# Mutating a nanobody against an RQC domain protein

The binder covered a mostly helical, glutamate-rich surface of an RQC domain protein from Bacillota, where hydrophobic and basic side chains lay among the acids. All structures and binding outcomes here were computed, not measured.

Target: MSRRVNRIPVVLDTGNVKELFPEDIKMILRAADMCIMKAARNMLAKILKGSKDKKVLELKLDECPAYGYYHNMKLADIMHYIDWMIDEDYLRIEYEGRLPLLVFSDEGWAIEKETFAQELYQQFCLDVKENNPRVIHKLIKVNRKVILRILDIIEEEGNKEFIPCLEAYKKIETKRIGRRIIEVEKTIKDKV

Starting nanobody: QVQLVESGGGSVQAGGSLRLSCAASGSISSIEYMAWFRQAPGKGREGVAVIGSSSYYADAVKGRFTISQDNAKNTLYLQMNSLKPEDTAMYYCAAALSPLSPDKLFRSNRYLYWGQGTQVTVSS

This is the structural model for those sequences.
Amino acid sequence: MSRRVNRIPVVLDTGNVKELFPEDIKMILRAADMCIMKAARNMLAKILKGSKDKKVLELKLDECPAYGYYHNMKLADIMHYIDWMIDEDYLRIEYEGRLPLLVFSDEGWAIEKETFAQELYQQFCLDVKENNPRVIHKLIKVNRKVILRILDIIEEEGNKEFIPCLEAYKKIETKRIGRRIIEVEKTIKDKV
Amino acid sequence: QVQLVESGGGSVQAGGSLRLSCAASGSISSIEYMAWFRQAPGKGREGVAVIGSSSYYADAVKGRFTISQDNAKNTLYLQMNSLKPEDTAMYYCAAALSPLSPDKLFRSNRYLYWGQGTQVTVSS
């Protein structure tokens, strides 16, 4: 008896949403990345609304690039978009005890991983021109699958300005990422 | 950050053949599936063929169309044989970044990158 919990029910309401544009899908997932296994749909809606809710600000969710993306929309309409994302399997609900928490589907994660990796790559292109050490500081906080994707982008684009940053980052990384850095450096050094 | 450019469209008589090409560029290493879609005037966009680890075809084109890719050139192809007037449409190249279950392979909203399209016209 004491091991059973009453789950808070989730009833999806997509309103009249038939389809979202790719940019909407990317931005909702970008905000959802702040909520994964931490919060429910209501928190995601508040981030997208640009809410000044105490919990949003306390958790620094206003630092998300997607914060306020839908500031001109009613919260109820934002909830319809989120429910459409769940119904279309970009996001899923996974219970932790009673709480219905947001997680990515495989499709949702693949989209967000690429979105975030491209975002960071563009920021880092500017930082490496300035030889700014904050690139490494940012990298150590990032999901390791996103880091590996950033390394793939550097290799594919062949941007040699990253070499000093990669040399410095290699000193604090080990094993898998360290080996990947070595491969990337070799590839981009060999490019014309 | 993926750019797709189609070519190879044109006009042919029924029973003829065309080969479409789609050049992919940019950050293409994350692509899981590439596909051809088509849209006839006044109709919705429909899936034609999809390639990933395997190839998949709409029933209307099975045995007549072949999807292929050349990874060295980052180019997707659609070989279209035994063309019929009903194949007249704008043909689009598309890419998906995510694993897709079989029931989603022909859903256009699962493809986030699109080319501008190339026209195929088949006259009787």
């Amino acid at each position: 008896m004491s091991r059973r919990v009453n789950r808070i029910p989730v009833v999806l309401d997509t309103g009249n949403v038939k389809e979202l544009f790719p940019e909407d899908i990317k931005m909702i997932l970008r905000a959802a990345d702040m909520c994964i296994m931490k919060a429910a749909r209501n928190m995601l809606a508040k981030i997208l609304k640009g809410s000044k809710d105490k919990k949003v600000l306390e958790l620094k969710l206003d630092e998300c690039p997607a914060y306020g993306y839908y500031h001109n929309m009613k919260l109820a309409d934002i909830m319809h978009y989120i429910d459409w994302m769940i119904d279309e399997d970009y996001l899923r609900i996974e219970y932790e005890g009673r709480l219905p928490l947001l997680v990515f589907s495989d499709e949702g994660w693949a989209i967000e991983k690429e979105t975030f990796a491209q975002e960071l790559y563009q920021q880092f292109c500017l930082d490496v021109k300035e030889n700014n050490p904050r690139v490494i500081h940012k990298l150590i906080k990032v999901n390791r699958k996103v880091i590996l994707r950033i390394l793939d982008i550097i290799e594919e684009e062949g941007n040699k300005e990253f070499i000093p940053c990669l040399e410095a980052y290699k000193k604090i990384e080990t094993k898998r990422i360290g080996r990947r850095i070595i491969e990337v450096e070799k590839t981009i050094k060999d490019k014309v | 950050q993926v750019q797709l450019v189609e070519s190879g469209g044109g006009s042919v008589q029924a029973g003829g053949s065309l080969r479409l090409s789609c050049a992919a560029s940019g950050s293409i290493s994350s692509i899981e599936y590439m596909a051809w879609f088509r849209q006839a005037p006044g109709k919705g966009r429909e899936g034609v063929a999809v390639i990933g680890s395997s190839s998949y075809y709409a029933d209307a084109v099975k045995g007549r169309f072949t999807i292929s890719q050349d990874n060295a050139k980052n180019t997707l192809y659609l070989q279209m044989n035994s063309l019929k007037p009903e194949d007249t449409a704008m043909y689009y190249c598309a890419a998906a970044l995510s694993p897709l279950s079989p029931d989603k392979l022909f859903r256009s909203n699962r493809y986030l990158y699109w080319g501008q399209g190339t026209q195929v016209t088949v006259s009787s």

Numbering runs sequentially along each chain, without an antibody scheme. Each mutant was built on the reference, meaning the best design up to that point.

## Mutant 1

With Y to R at position 113, the binder was predicted to bind much worse. This CDR3 tyrosine had only grazed target K26, and the mutant could not be placed reliably. The arginine may have been repelled, or the ring may have supported the loop.

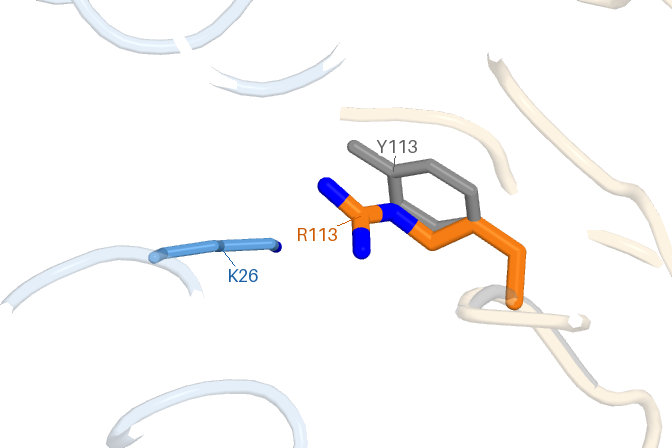
Y to R at position 113 near target K26, overlaid on the reference pose, with the old side chain gray, the new one orange and target residues blue. Only one of the repeated predictions is pictured each time, with dashes for its possible hydrogen bonds; the text counts only contacts that most of the models share.

## Mutant 2

According to the model, K to D at position 104 sharply decreased binding. The CDR3 lysine had formed a salt bridge with target D89. Aspartate gave no dependable complex, plausibly because it brought a negative charge to an acidic patch.

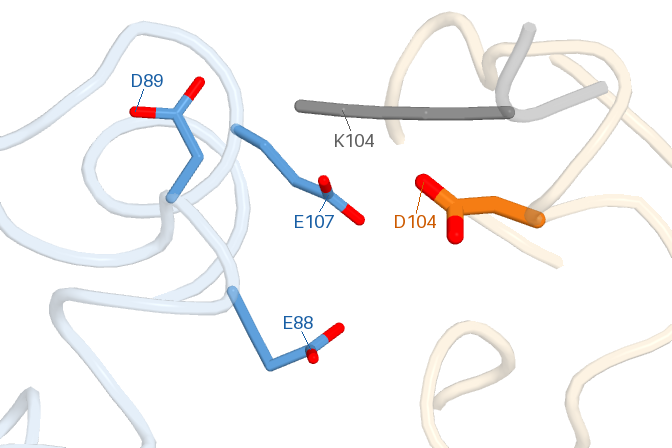
K to D at position 104, with target E88, D89 and E107.

## Mutant 3

Given R to N at position 110, the binder was expected to bind far worse. This CDR3 arginine had bridged target E88 and E107, hydrogen-bonded to the E88 backbone and rested against Y90. Short, neutral asparagine presumably could not replace that network, and the binding mode became uncertain.

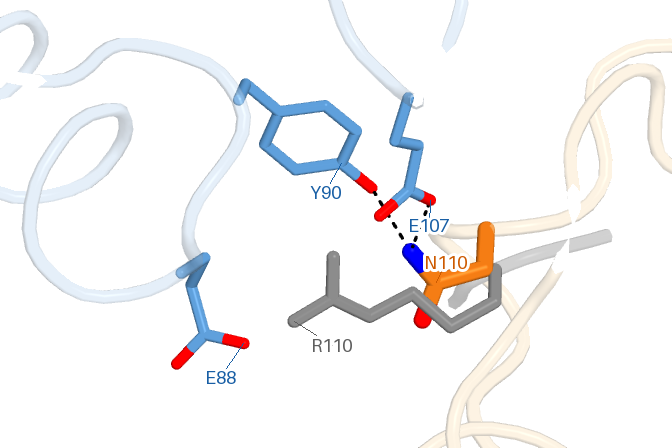
R to N at position 110, with target E88, Y90 and E107.

## Mutant 4

When P to Y at position 99 and N to D at position 109 entered CDR3, predicted affinity fell steeply. The proline had lacked a lasting contact, while the asparagine had touched target E19 and bonded to Y90 through the backbone. No credible pose emerged. Repulsion from E19 or altered loop shape could have been responsible.

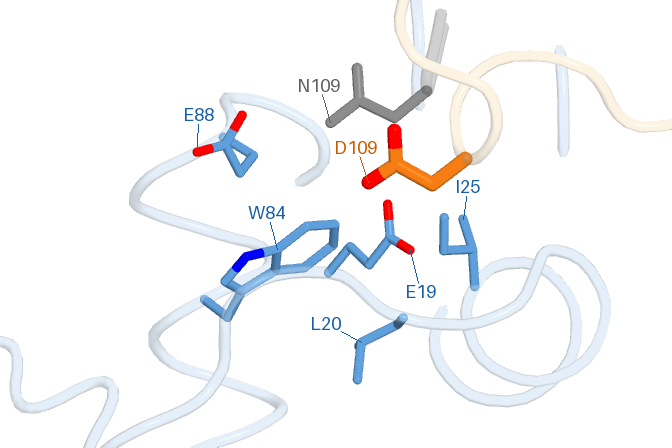
N to D at position 109, with target E19, L20, I25, W84 and E88.

## Mutant 5

For R to T at position 110, computed affinity declined greatly from the reference, with no settled pose. Like asparagine, threonine lacked the length and charge that had apparently let arginine join target E88 and E107.

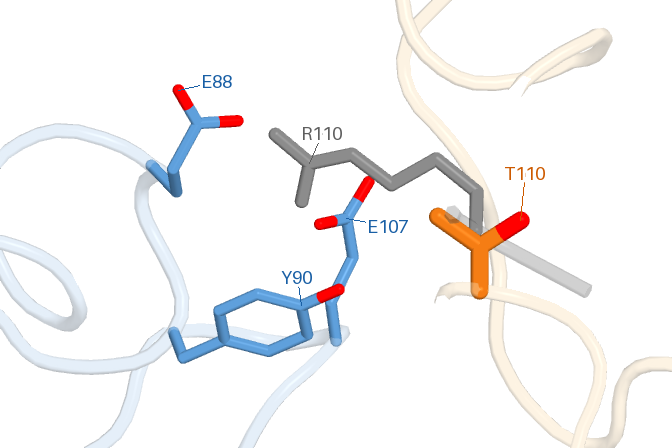
R to T at position 110, with target E88, Y90 and E107.

## Mutant 6

On this prediction, L to D at position 112 made binding much weaker. The CDR3 leucine had nestled against target P22 and I111. Aspartate left the complex poorly defined, probably because burying a charge against nonpolar groups is costly.

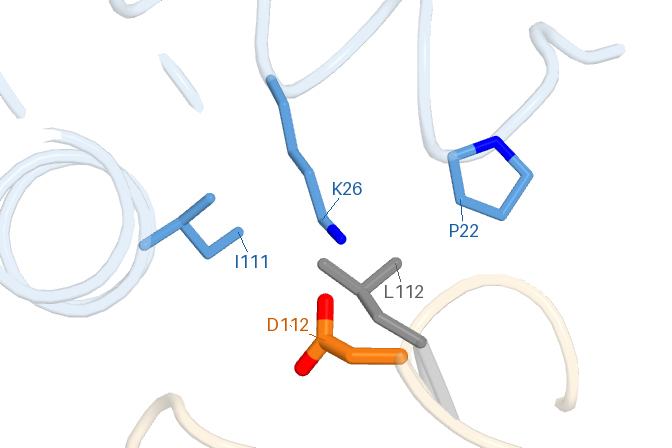
L to D at position 112, overlaid on the reference pose, with target P22, K26 and I111.

## Mutant 7

The mutant with K to R at position 104 and R to A at position 110 was predicted to bind far worse. Position 104 stayed positive, but alanine could not form the bridges to target E88 and E107, and no reliable pose remained. Losing R110 was the likelier cause, though the mutations were not separated.

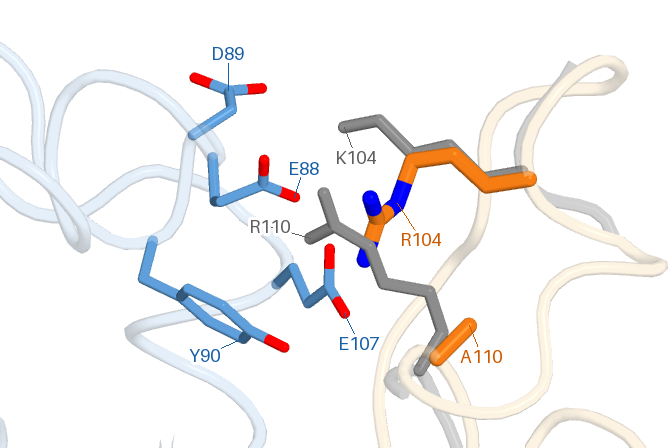
K to R at position 104 and R to A at position 110, overlaid on the reference pose, with target E88, D89, Y90 and E107.

## Mutant 8

In the model, R to Q at position 107 increased binding, and this mutant became the reference. Both side chains at this CDR3 position merely brushed target E88, so direct contact did not explain the gain. Nearby, binder N109 gained packing against target W84 and another hydrogen bond to Y90, suggesting that the loop had resettled. Binder S30 lost its bond to target E114, and binder R110 lost some packing.

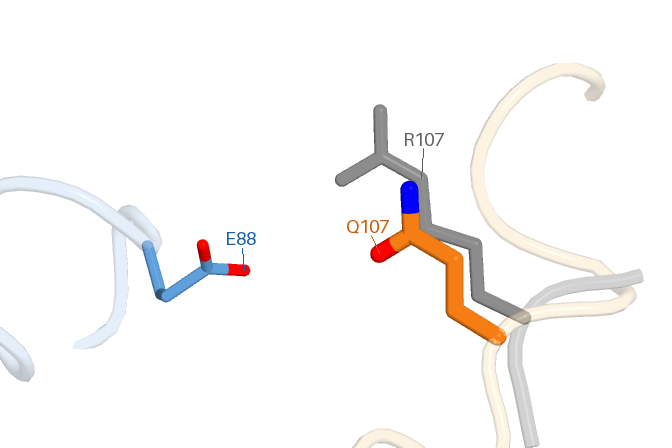
R to Q at position 107, with target E88.

## Mutant 9

With S to P at position 29, the binder was expected to bind much worse. This CDR1 serine had hydrogen-bonded to target R149 and E156, the latter through the backbone too. Proline has neither a hydroxyl nor a backbone NH, which may explain why no convincing complex formed.

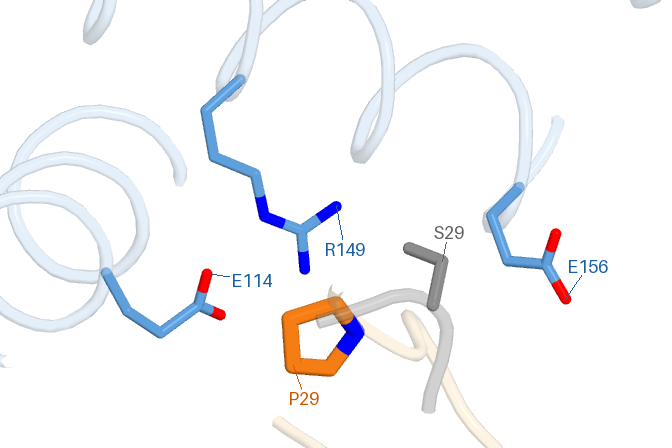
S to P at position 29, with target E114, R149 and E156.

## Mutant 10

When G to N at position 26, R to K at position 110 and L to I at position 112 were combined, predicted affinity dropped sharply. Binder N26 in CDR1 made little contact, and I112 added target I25 to its neighbors. K110 kept the E88 backbone bond and the bridge to target E107 but lost the bridge to E88. Binder K104 also parted from target D89. Lysine may have spanned the acids less well than arginine, but no mutation was isolated.

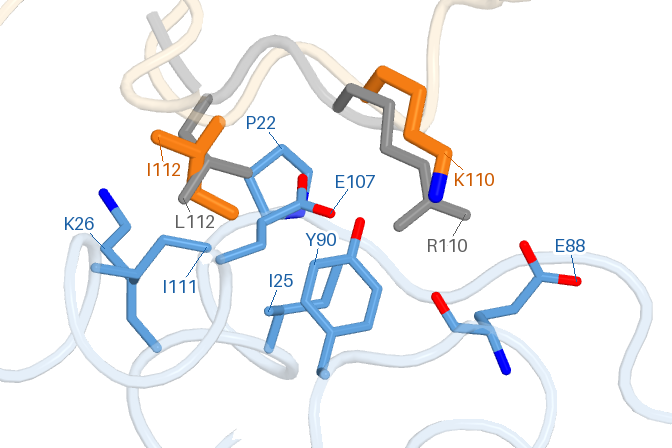
L to I at position 112 and R to K at position 110, with target P22, I25, K26, E88, Y90, E107 and I111.

## Mutant 11

For S to A at position 30 with L to I at position 112, computed affinity improved on the reference, and both were carried forward. Alanine in CDR1, like serine, only skimmed target E114 and R149. Isoleucine kept hydrophobic contact with target K26 and I111 but left P22. Binder S27 gained contact with target I153, and binder R110 regained Y90. Credit could not be divided, but isoleucine alone now seemed an unlikely cause of the previous decline.

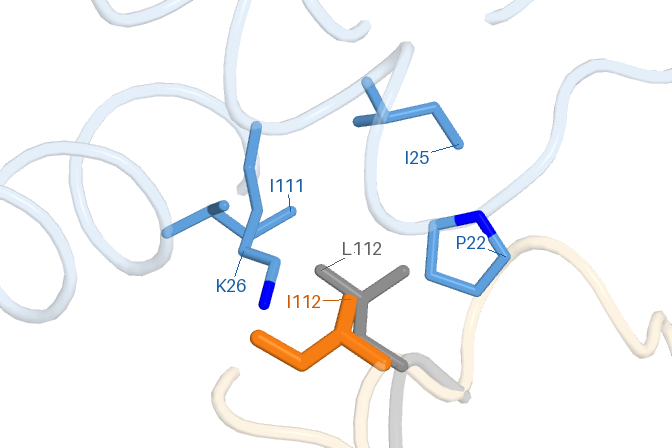
L to I at position 112, with target P22, I25, K26 and I111.

## Mutant 12

S to T at position 29, Y to D at position 111 and Y to E at position 113 together made predicted binding far weaker, leaving no trustworthy pose. The serine had bonded to target R149 and E156, while the CDR3 tyrosines had lightly touched target P22 and E114. Two extra acids plausibly suited this surface poorly, although branched threonine could also have crowded CDR1.

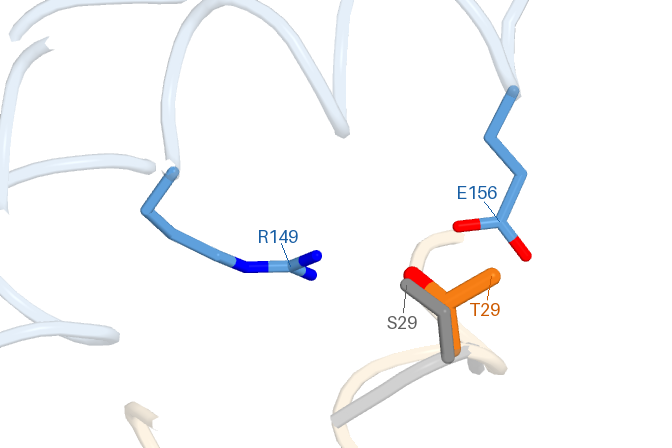
S to T at position 29, overlaid on the reference pose, with target R149 and E156.

## Mutant 13

The mutant with G to E at position 26 and N to K at position 109 was predicted to bind worse. Where glycine had hardly touched, glutamate put a like charge beside target E157, and binder S27 and I28 lost hydrogen bonds. Lysine gained a salt bridge to target E88 but gave up E19 and the side-chain bond to Y90. Either mutation could have outweighed the new bridge.

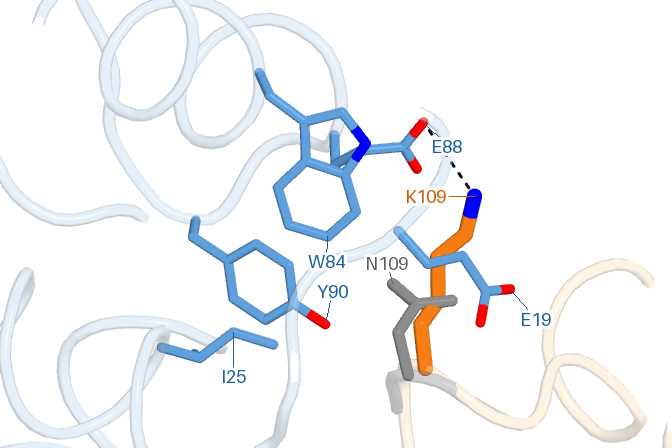
N to K at position 109, with target E19, I25, W84, E88 and Y90.

## Mutant 14

According to the model, G to S at position 26 with R to G at position 110 greatly decreased binding and left the pose unresolved. Binder G26 had been marginal to the interface. Removing the arginine that bridged target E88 and E107 was the more plausible cause, in keeping with earlier replacements.

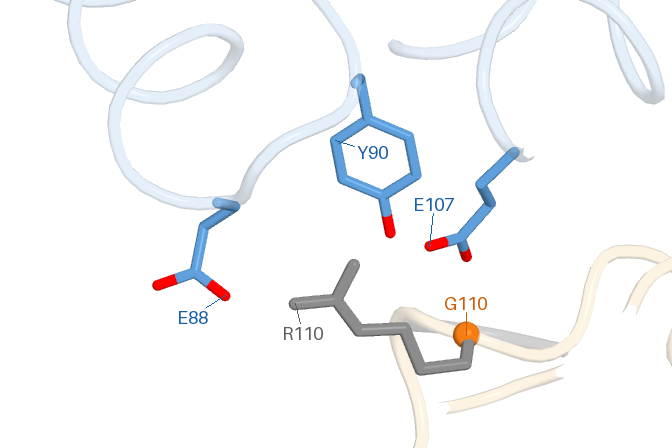
R to G at position 110, overlaid on the reference pose, with target E88, Y90 and E107.

## Mutant 15

Given N to L at position 109, the binder was expected to bind worse. Leucine lay against target E19, W84 and Y90 and kept the backbone bond, but could not form asparagine's side-chain bond to Y90. Binder S108 also lost its bond to target E19. Hydrophobic bulk alone seemed insufficient in this partly polar pocket.

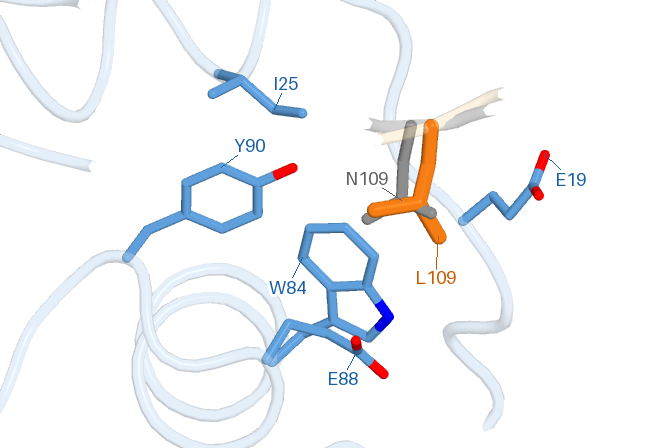
N to L at position 109, with target E19, I25, W84, E88 and Y90.

## Mutant 16

When N to H at position 109 was introduced, predicted affinity rose, making this the reference. Histidine kept both hydrogen bonds to target Y90 and extended the packing from E19 and W84 to I25 and Y90. Binder Y113 also gained a bond to target E114. The polar ring apparently filled the pocket while preserving the bond that leucine and lysine had lost.

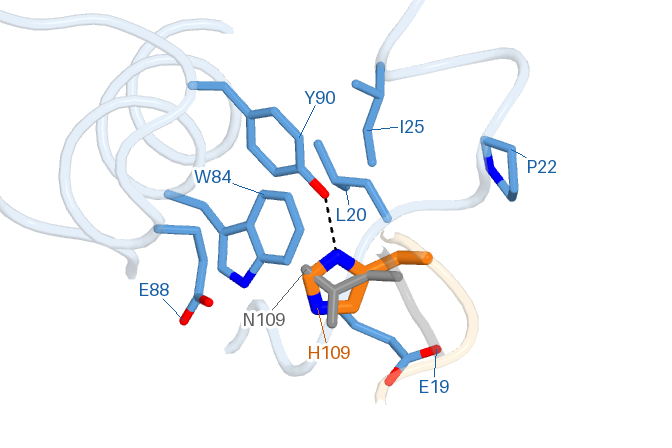
N to H at position 109, with target E19, L20, P22, I25, W84, E88 and Y90.

## Mutant 17

For S to T at position 55, L to M at position 97 and P to K at position 99, computed affinity improved on the reference, and all three were kept. Positions 55 in CDR2 and 99 in CDR3 made no persistent contact before or after. Methionine stayed against target E114 but lost A110. Binder K104 gained a salt bridge and R110 gained packing, both with target E107. The benefit may have been indirect and could not be assigned to one mutation.

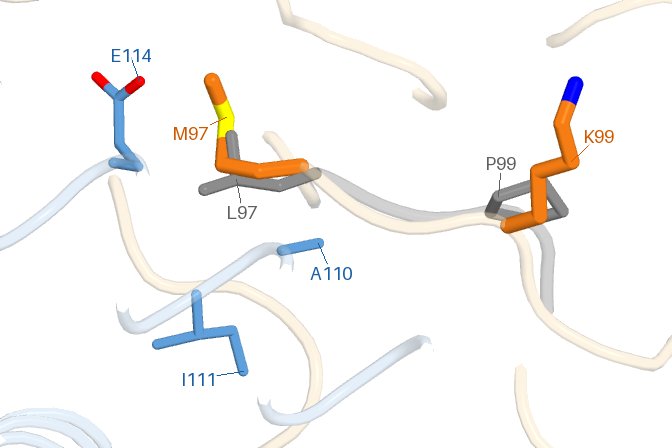
L to M at position 97 and P to K at position 99, with target A110, I111 and E114.

## What the target wants from a binder

Mutant 17 was the best design overall, with a confidently modelled interface and far better predicted binding than the start. It carried A30, T55, M97, K99, Q107, H109 and I112.

Final nanobody: QVQLVESGGGSVQAGGSLRLSCAASGSISAIEYMAWFRQAPGKGREGVAVIGSSTYYADAVKGRFTISQDNAKNTLYLQMNSLKPEDTAMYYCAAAMSKLSPDKLFQSHRYIYWGQGTQVTVSS

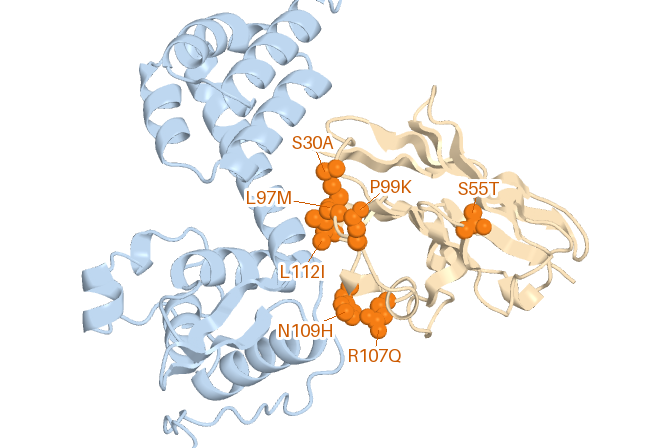
The final complex, with the target pale blue, the binder pale orange and side chains that differ from the start as orange spheres.

In CDR3, the predictions favored arginine at 110 between target E88 and E107, and lysine at 104 facing the same acidic patch. Position 109 did best with histidine, which both filled the pocket by target W84 and hydrogen-bonded to Y90. Position 112 suited a branched hydrophobic residue against target I111, and 113 a tyrosine beside target E114. In CDR1, the favored designs kept serines at 27 and 29, bonding to target Q118, R149 and E156.

The predictions argued against replacing binder R110, putting proline at 29 or placing a purely hydrophobic side chain at 109. Every mutant that added an acid to this already acidic interface was predicted to bind worse, though several carried other mutations too.